# Fitting a minibinder to a mixed surface on a GFA family protein

The site on this GFA family protein, from an unclassified Mesorhizobium, posed a mixed chemical problem. Charged side chains needed partners or water, a pair of methionines offered a greasy patch, and a run of glycines presented little but backbone. A 93-residue minibinder had to accommodate all three.

The target, possibly one domain of a larger protein: MAHEPIDTLGKATRHNLLVKAECSCGNVRYHRSADLMMVFGGGADPLKLKFDCSRCKPTVKITLLEVHPEHLPKRLMIHKPMKIDGKIHWTTERFRG

The starting binder: GEYERLKKLAKEGMSFSEFAKAMKMSKEAIKKFARDFGFSEKEIRSILKKIAKMSDKELDKRFQRYMRPGNEYAGPENYEYNLMLFFQHLLNQ

Predicted complex (target, then binder):
């Protein structure tokens, strides 16, 4: 992992990484790389993603995280994108590993 | 690009042999896709070699196991993830 830049969602997915998006307003959302890849494609750079939400549009910090159950919130919620009629909609679900 | 073409083909329910025939022109697309997943050049050569050695029927059988509806990340509409799993399967055999 540290020897290879994780500059695509494909690589992030293969390494089972979470994508953490932090807005300066304090809003924090976690995403599975695989879920993002389904919508944005495996060639997309996870650190350059732009979320199409007026309230969360200025996401200021994106971090790639390894899954460590001991270091993650017990009731972690995952934000999952889905494309409906060409528009991206977001749902939430409980992270189960 | 090539990903969008592959996504359309997988969504339409094409066999891997049909997918592979389209990819005669997109052998480079397979390489590009595998590079996006972070497979090494050695691994990519192995993947391509194994695909070339299998009969169409064997390839279809193996590939369709990863394209079935109903698995959490695998379905016709999520071909990229399924293809990644298929490539990993080929390397693990």
């Amino acid at each position: 992992m540290a020897h290879e830049p994780i500059d695509t969602l494909g690589k992030a997915t293969r390494h089972n990484l979470l994508v953490k998006a932090e807005c300066s307003c304090g809003n924090v959302r976690y995403h599975r790389s695989a879920d993002l890849m389904m919508v944005f494609g495996g060639g997309a750079d996870p650190l350059k993603l732009k979320f199409d939400c007026s309230r969360c549009k200025p996401t200021v910090k994106i971090t790639l995280l390894e899954v460590h159950p001991e270091h993650l919130p017990k009731r972690l919620m995952i934000h999952k994108p889905m494309k409906i009629d060409g528009k991206i909609h977001w749902t939430t679900e409980r992270f189960r590993g | 690009g090539e990903y969008e073409r592959l996504k359309k083909l997988a969504k339409e329910g094409m066999s891997f042999s049909e997918f592979a025939k389209a990819m005669k022109m997109s052998k480079e697309a397979i390489k590009k896709f595998a590079r996006d997943f972070g497979f090494s050049e050695k691994e990519i050569r192995s993947i391509l070699k194994k695909i070339a050695k299998m009969s169409d029927k064997e390839l279809d059988k193996r590939f369709q196991r990863y394209m079935r509806p109903g698995n959490e990340y695998a379905g016709p509409e999520n071909y990229e993830y399924n293809l990644m799993l298929f490539f990993q399967h080929l390397l693990n055999q």

Nothing here was measured: the structures and all effects on binding were a computational model's guesses, though presumably reasonable ones.

Below, target residues are always labelled as such, and all others belong to the binder. At the start, D36 in helix 3 lay against the target's glycine loop, while G38, F39 and E43 met target R14. Y73 and N78 reached target A34 and M38 from a loop, and helix 6 contributed E80, Y81 and M84. Each variant was built on the best design so far and compared with it.

## Helix 3 and the loops around the site

The first variant combined N71R, in a loop, with N82H, in helix 6. Neither asparagine had a steady contact with the target. The pair was computed to be unfavorable, and the starting design was kept. The new side chains made no lasting contacts either, so the interface offered no explanation.

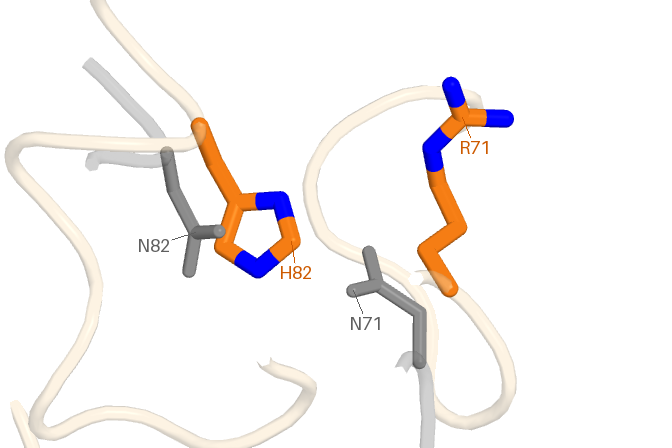
N71R and N82H, with no target residue near enough to draw; in close-ups, old side chains are gray, new ones orange and target residues blue. In every panel, a dashed line is a polar contact in that particular model; the text goes by what most predictions agree on, which may be fewer bonds.

Next came D36Y with Y73W. D36 had made backbone hydrogen bonds to target T8 and K11 and rested against target G42 and G43, while Y73 lay on target A34. Predicted affinity fell sharply, and the binder could no longer be placed with confidence. Both swaps added bulk, which a close approach to backbone or to an alanine may not have allowed.

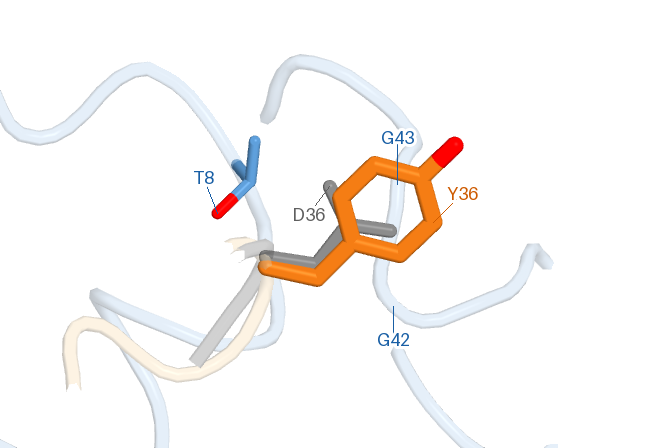
D36Y beside target T8, G42 and G43.

D36F changed the same aspartate by the glycine loop, this time alongside E43K in helix 4, where the glutamate had formed a salt bridge with target R14. This variant was predicted to bind far worse and had no reliable pose. A ring at 36 was again suspect, but a lysine facing an arginine could also have turned attraction into repulsion.

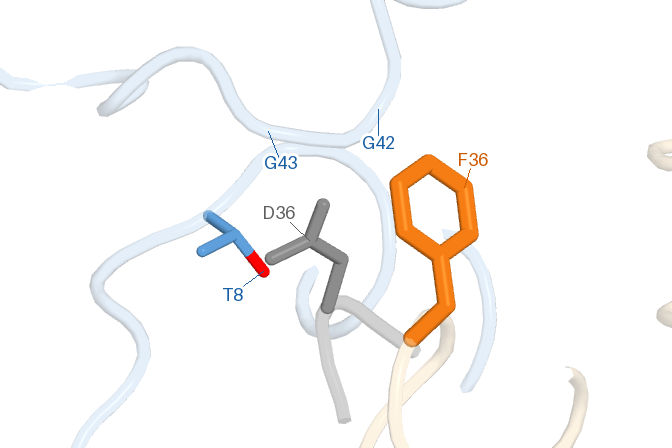
D36F with target T8, G42 and G43.

F39E, N78M and E80H were tried together. F39 had leaned on target R14, N78 on target M38, and E80 on target G41, with a hydrogen bond to the backbone of target G42. The variant was far inferior by the score, and its placement was uncertain. Glutamate could in principle pair with arginine, but it lacks the flat face that a ring offers. With three contacts altered, no single cause could be assigned.

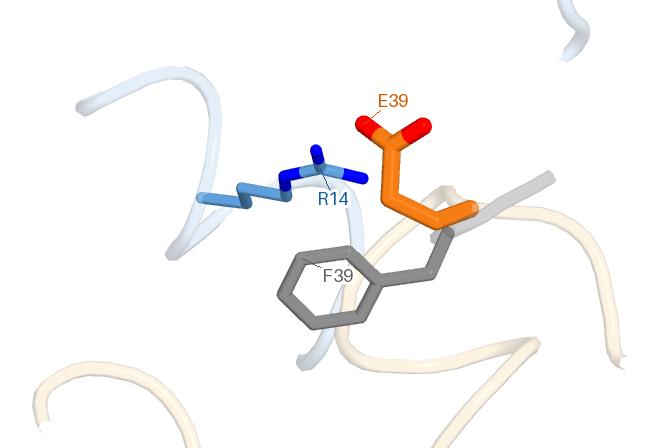
F39E near target R14, with the variant laid onto the earlier pose.

## Helices 5 and 6 and the region around F37

S55P in a loop, L59S in helix 5 and Y79I in helix 6 replaced three residues with no stable hold on the target. Predicted affinity rose, and this became the best design so far, with all three swaps carried forward. None of the new residues engaged the target, but D36 gained a hydrogen bond to the backbone of target G43. The effect was presumably indirect, perhaps through a proline stiffening its loop or a shift in helix packing.

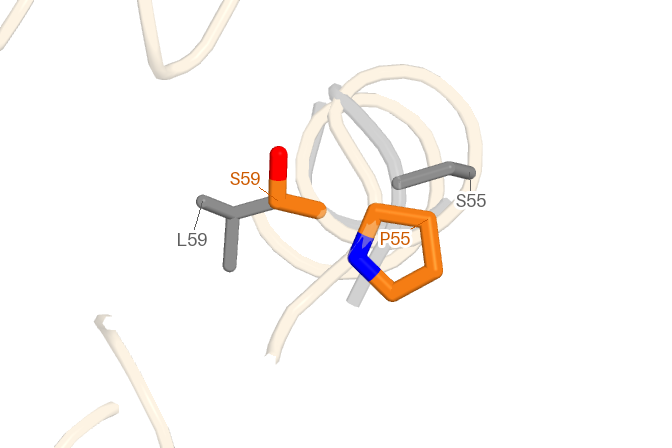
S55P and L59S, with no target residue within drawing range.

On this new background, F37E was joined by E72M and N78I. F37, in helix 3, had covered target G10 and made a backbone hydrogen bond to target R14. E72 had formed a salt bridge with target K80 while sitting near the like charges of target D35 and E93, and N78 had touched target M38. The set was computed to be strongly unfavorable, with no trustworthy pose. Any relief of repulsion at 72 may have been outweighed by losing the salt bridge or putting a charge where the ring had been.

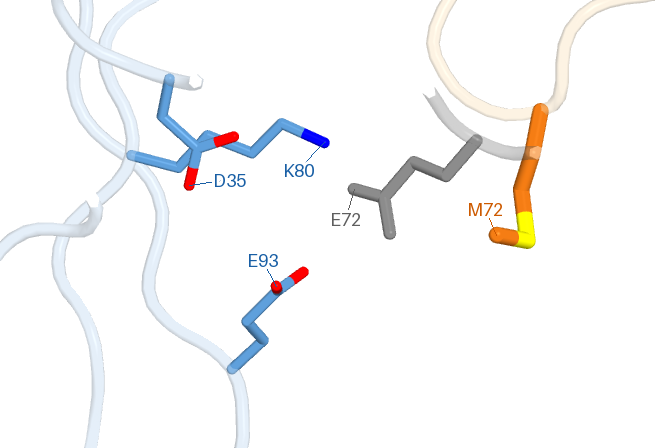
E72M among target D35, K80 and E93, overlaid on the earlier pose.

Another variant paired F37L and N78I with Y81S. Besides the contacts of F37 and N78 with target G10, R14 and M38, this involved Y81, which spanned target T13, A34 and M37. It was predicted to bind much worse, and no dependable complex emerged. Leucine preserved the greasy character at 37, but shrinking two aromatic residues probably left gaps against the target's helices.

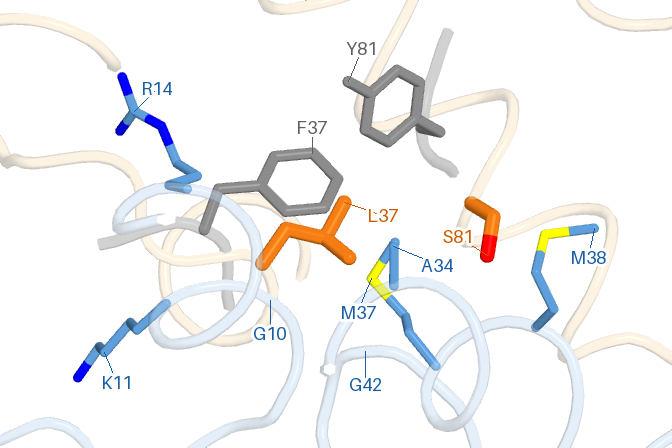
F37L and Y81S near target G10, R14, A34, M37 and M38.

G38Q and N78Y changed the glycine whose backbone hydrogen-bonded to target R14 and the asparagine beside target M38. Predicted affinity dropped steeply, and the pose became uncertain. Glycine just after a helix often adopts backbone angles that other residues resist, so glutamine may have distorted this turn. However, this was also the third different replacement for N78 to appear in a much weaker prediction.

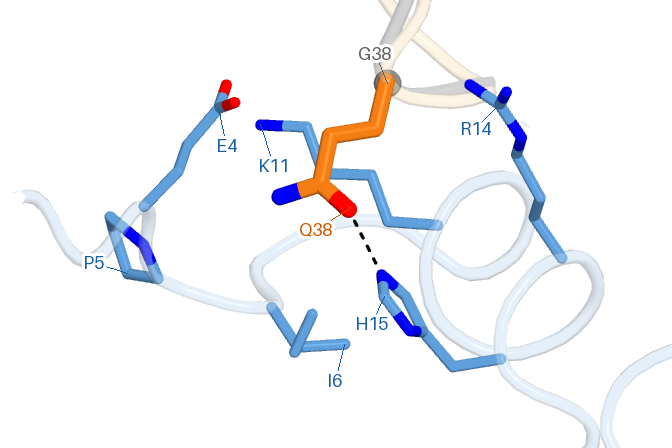
G38Q near target E4, K11, R14 and H15.

F37Y added a hydroxyl to the ring over target G10, and Q88R replaced a helix 6 glutamine that hydrogen-bonded to target R14. By the score the result was greatly inferior, and the model could not settle on a binding position. The hydroxyl may have lacked room or a partner, and the new arginine would have brought positive charge toward target R14.

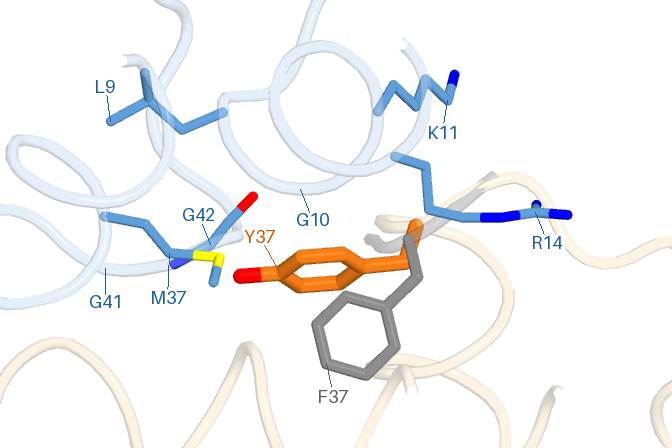
F37Y near target G10, K11, R14 and M37, superimposed on the earlier pose.

## Helix 6 and the loop leading into it

E72D shortened the acid that paired with target K80. With it came E80Q, which neutralized a glutamate then touching target M37 and G41 and hydrogen-bonded to the backbone of target G42. The two swaps were computed to be highly unfavorable. D72 had no steady partner, and Q80 kept only target M37. F37 picked up that methionine, but Y81 lost it, and Y73 lost both its packing and its hydrogen bond with target D35. Reach at 72 and charge at 80 may each have helped to position the neighboring tyrosines.

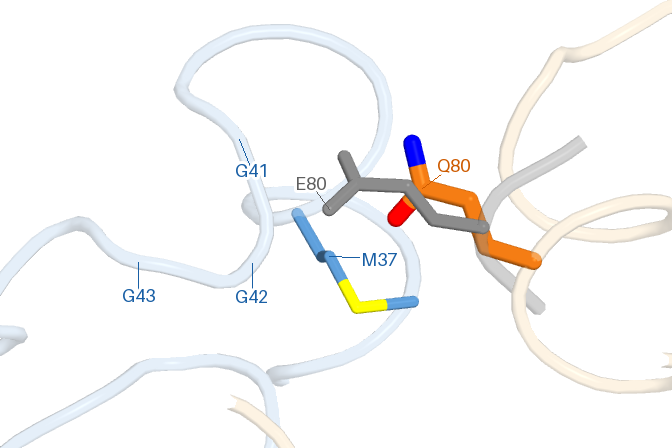
E80Q beside target M37, G41, G42 and G43.

E72I and E80I made the same glutamates, the partners of target K80 and G42, hydrophobic. Predicted affinity again fell a long way, and the binder shifted. I72 now touched target G97, I80 lay on target M37 and M38, and F37 also reached target M37. Meanwhile D36 came away from target G43 and Y73 from target D35. The new nonpolar contacts apparently could not replace the polar ones that had set the binder's orientation.

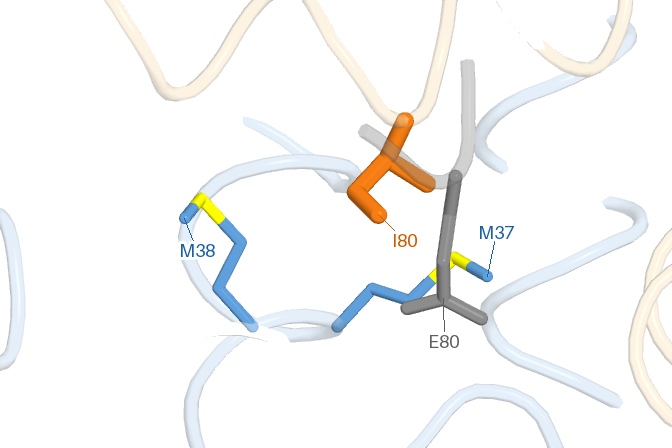
E80I against target M37 and M38, with the old binder laid onto the new pose.

Y81L and M84E altered neighboring turns of helix 6, where Y81 had covered target T13, A34 and M37, and M84 had lain across target T13 and R14. The variant was predicted to bind far worse, with no credible docked arrangement. Leucine offered less surface than tyrosine, and glutamate at 84 probably put a charge where nonpolar packing was needed, despite the nearby arginine.

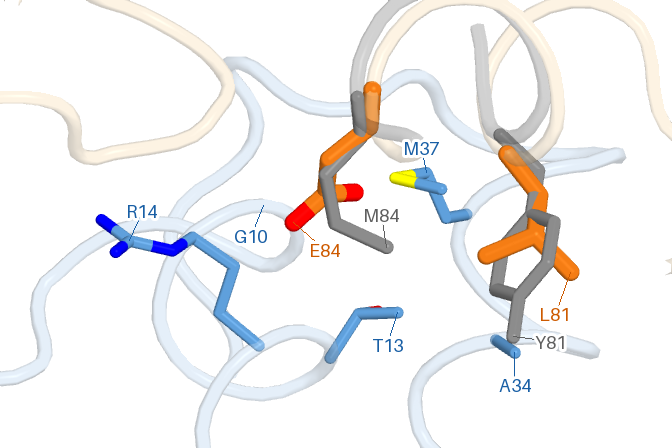
Y81L and M84E facing target T13, R14, A34 and M37, laid onto the earlier pose.

## The residues facing target R14 and M37

R35Q changed a helix 3 arginine that only grazed target K11, and F39M replaced the ring on target R14. The combination was markedly inferior by the score. Both new residues kept the same partners, yet Y73 no longer packed against target D35, nor E80 against target G41. Methionine may have been a poorer platform for arginine than an aromatic face, though the contacts did not readily explain so large a drop.

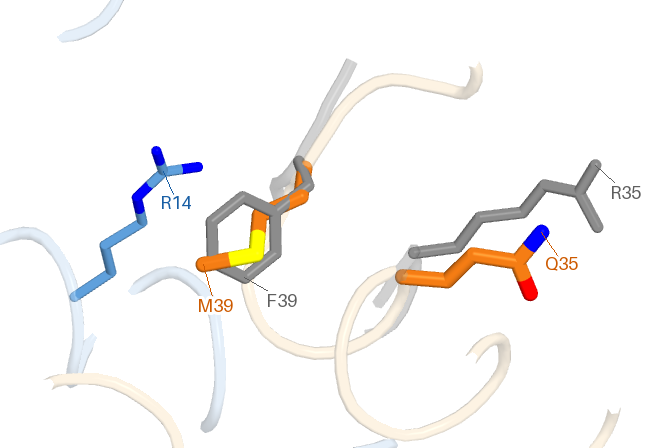
F39M and R35Q, with target R14.

F37M, F39Y and E80D were all fairly conservative swaps, at residues that had contacted target G10, R14 and the glycine loop. Together they were computed to be very unfavorable, leaving the pose in doubt. Methionine lacked the rigid ring, tyrosine added a polar tip, and aspartate kept the charge with less reach. Any of these could have spoiled a close fit.

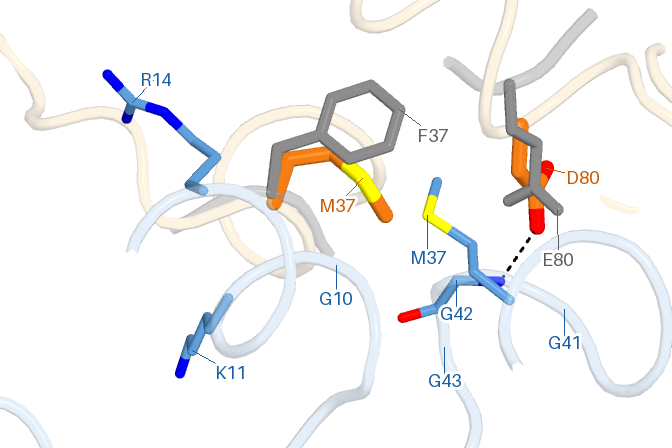
F37M and E80D near target G10, R14, M37 and G42.

E80T and Y81M changed the adjacent residues that bridged from the target's glycine loop to target T13, A34 and M37. Predicted affinity fell heavily, and the binder moved. T80 lay on target M37 and M38, while M81 retained only target T13. F33 and F37 met target M37, but D36 lost its packing on target G43, and Y73 lost target A34 and its hydrogen bond to target D35. As with isoleucine at 80, the binder seemed to slide onto the methionines at the expense of polar contacts.

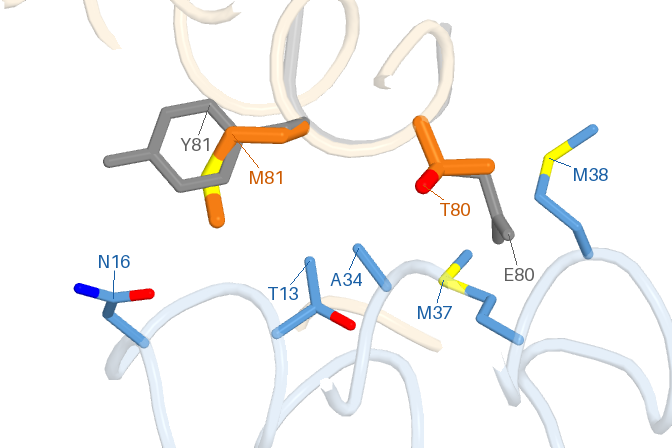
E80T and Y81M near target T13, A34, M37 and M38, with the old binder on the new pose.

F37Y returned with F39D, making the two phenylalanines at target G10 and R14 more polar. This variant was predicted to bind much worse and could not be positioned reliably. As with glutamate earlier, an acid at 39 did not appear to stand in for the ring, although the hydroxyl at 37 may also have contributed.

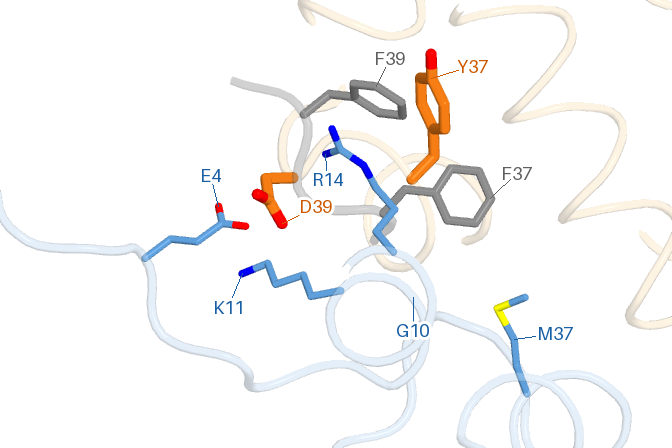
F37Y and F39D near target G10, K11 and R14, overlaid on the earlier pose.

## The periphery of the interface

K24L in helix 2 was combined with N82H, both at positions without a persistent target contact. The variant was superior by the score and became the best design so far. L24 and H82 also stayed clear of the target, but F37 gained target M37 and Y81 gained target M38. E80 gave up its packing on target M37 and G41 while keeping its hydrogen bond. A small rearrangement may have seated the rings better on the methionines, though neither swap could be credited alone.

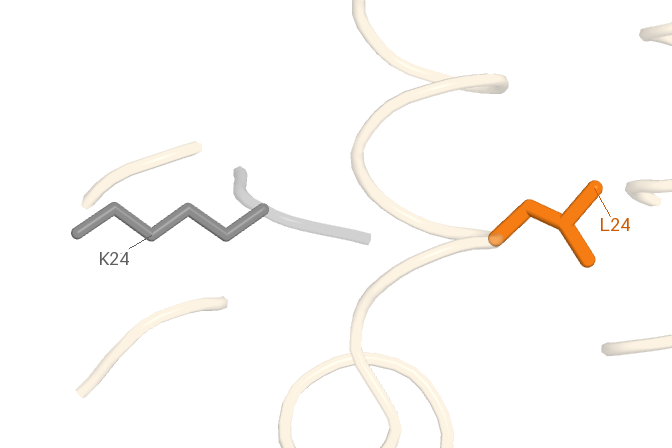
K24L, with the old binder laid onto the new pose and no target residue close enough to show.

R5K in helix 1 and N71R were then added, again changing residues with no steady target partner. Predicted affinity fell, and the swaps were dropped. Neither new residue engaged the target, so the contacts gave no reason.

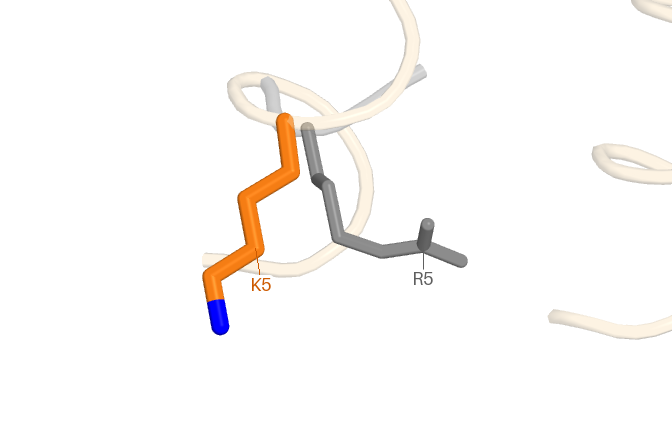
R5K, with no target residue near enough to draw.

A10V in helix 1 and M25K in helix 2 accompanied N71R, none of the old residues having a regular contact with the target. The set was computed to be unfavorable and made no steady contacts through the new side chains. Valine or lysine might have disturbed the binder's helices. N71R, however, appeared in three variants that all lost ground, making it a common suspect, though it was never tested alone.

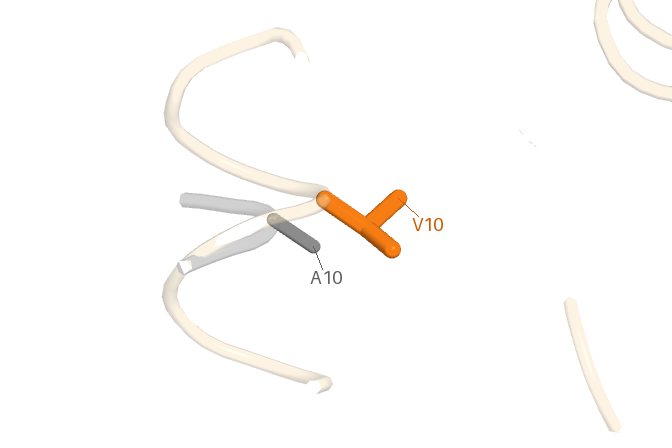
A10V, with no target residue in range.

## What the predictions favored at this site

The best design overall carried K24L, S55P, L59S, Y79I and N82H. It had a confidently modelled interface and was predicted to bind far better than the start.

Its sequence: GEYERLKKLAKEGMSFSEFAKAMLMSKEAIKKFARDFGFSEKEIRSILKKIAKMPDKESDKRFQRYMRPGNEYAGPENIEYHLMLFFQHLLNQ

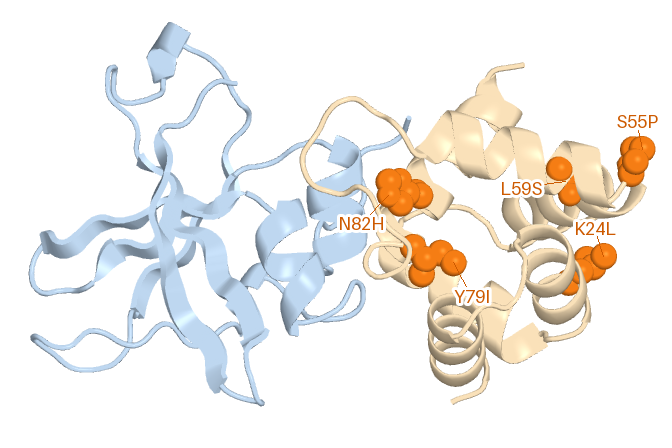
The final complex, with the target pale blue, the binder pale orange and side chains that differ from the start as orange spheres.

Both predicted gains came from positions without steady target contacts, whereas every variant that altered a contact residue scored much worse. Because swaps always came in groups, the preferences at single positions remained inferences.

The predictions favored a compact D36 against the target's glycine loop, followed by F37 over target G10 and M37, glycine at 38, and a ring at F39 against target R14. That arginine was met by backbone hydrogen bonds, by Q88 and by nonpolar packing from M84. Around target A34, D35 and the methionines, the model preferred the broad tyrosines Y73 and Y81, with a small polar N78. Full-length glutamates suited 72 and 80, reaching target K80 and the backbone of target G42.

The changes to avoid, by these predictions, were bulk at 36, 38 or 78, smaller or more polar replacements for the rings, acids at 39 or 84, and positive charge facing target R14. Trading the glutamates' polar contacts for extra nonpolar packing was also disfavored. The most promising route was to keep the contact residues and adjust the scaffold behind them.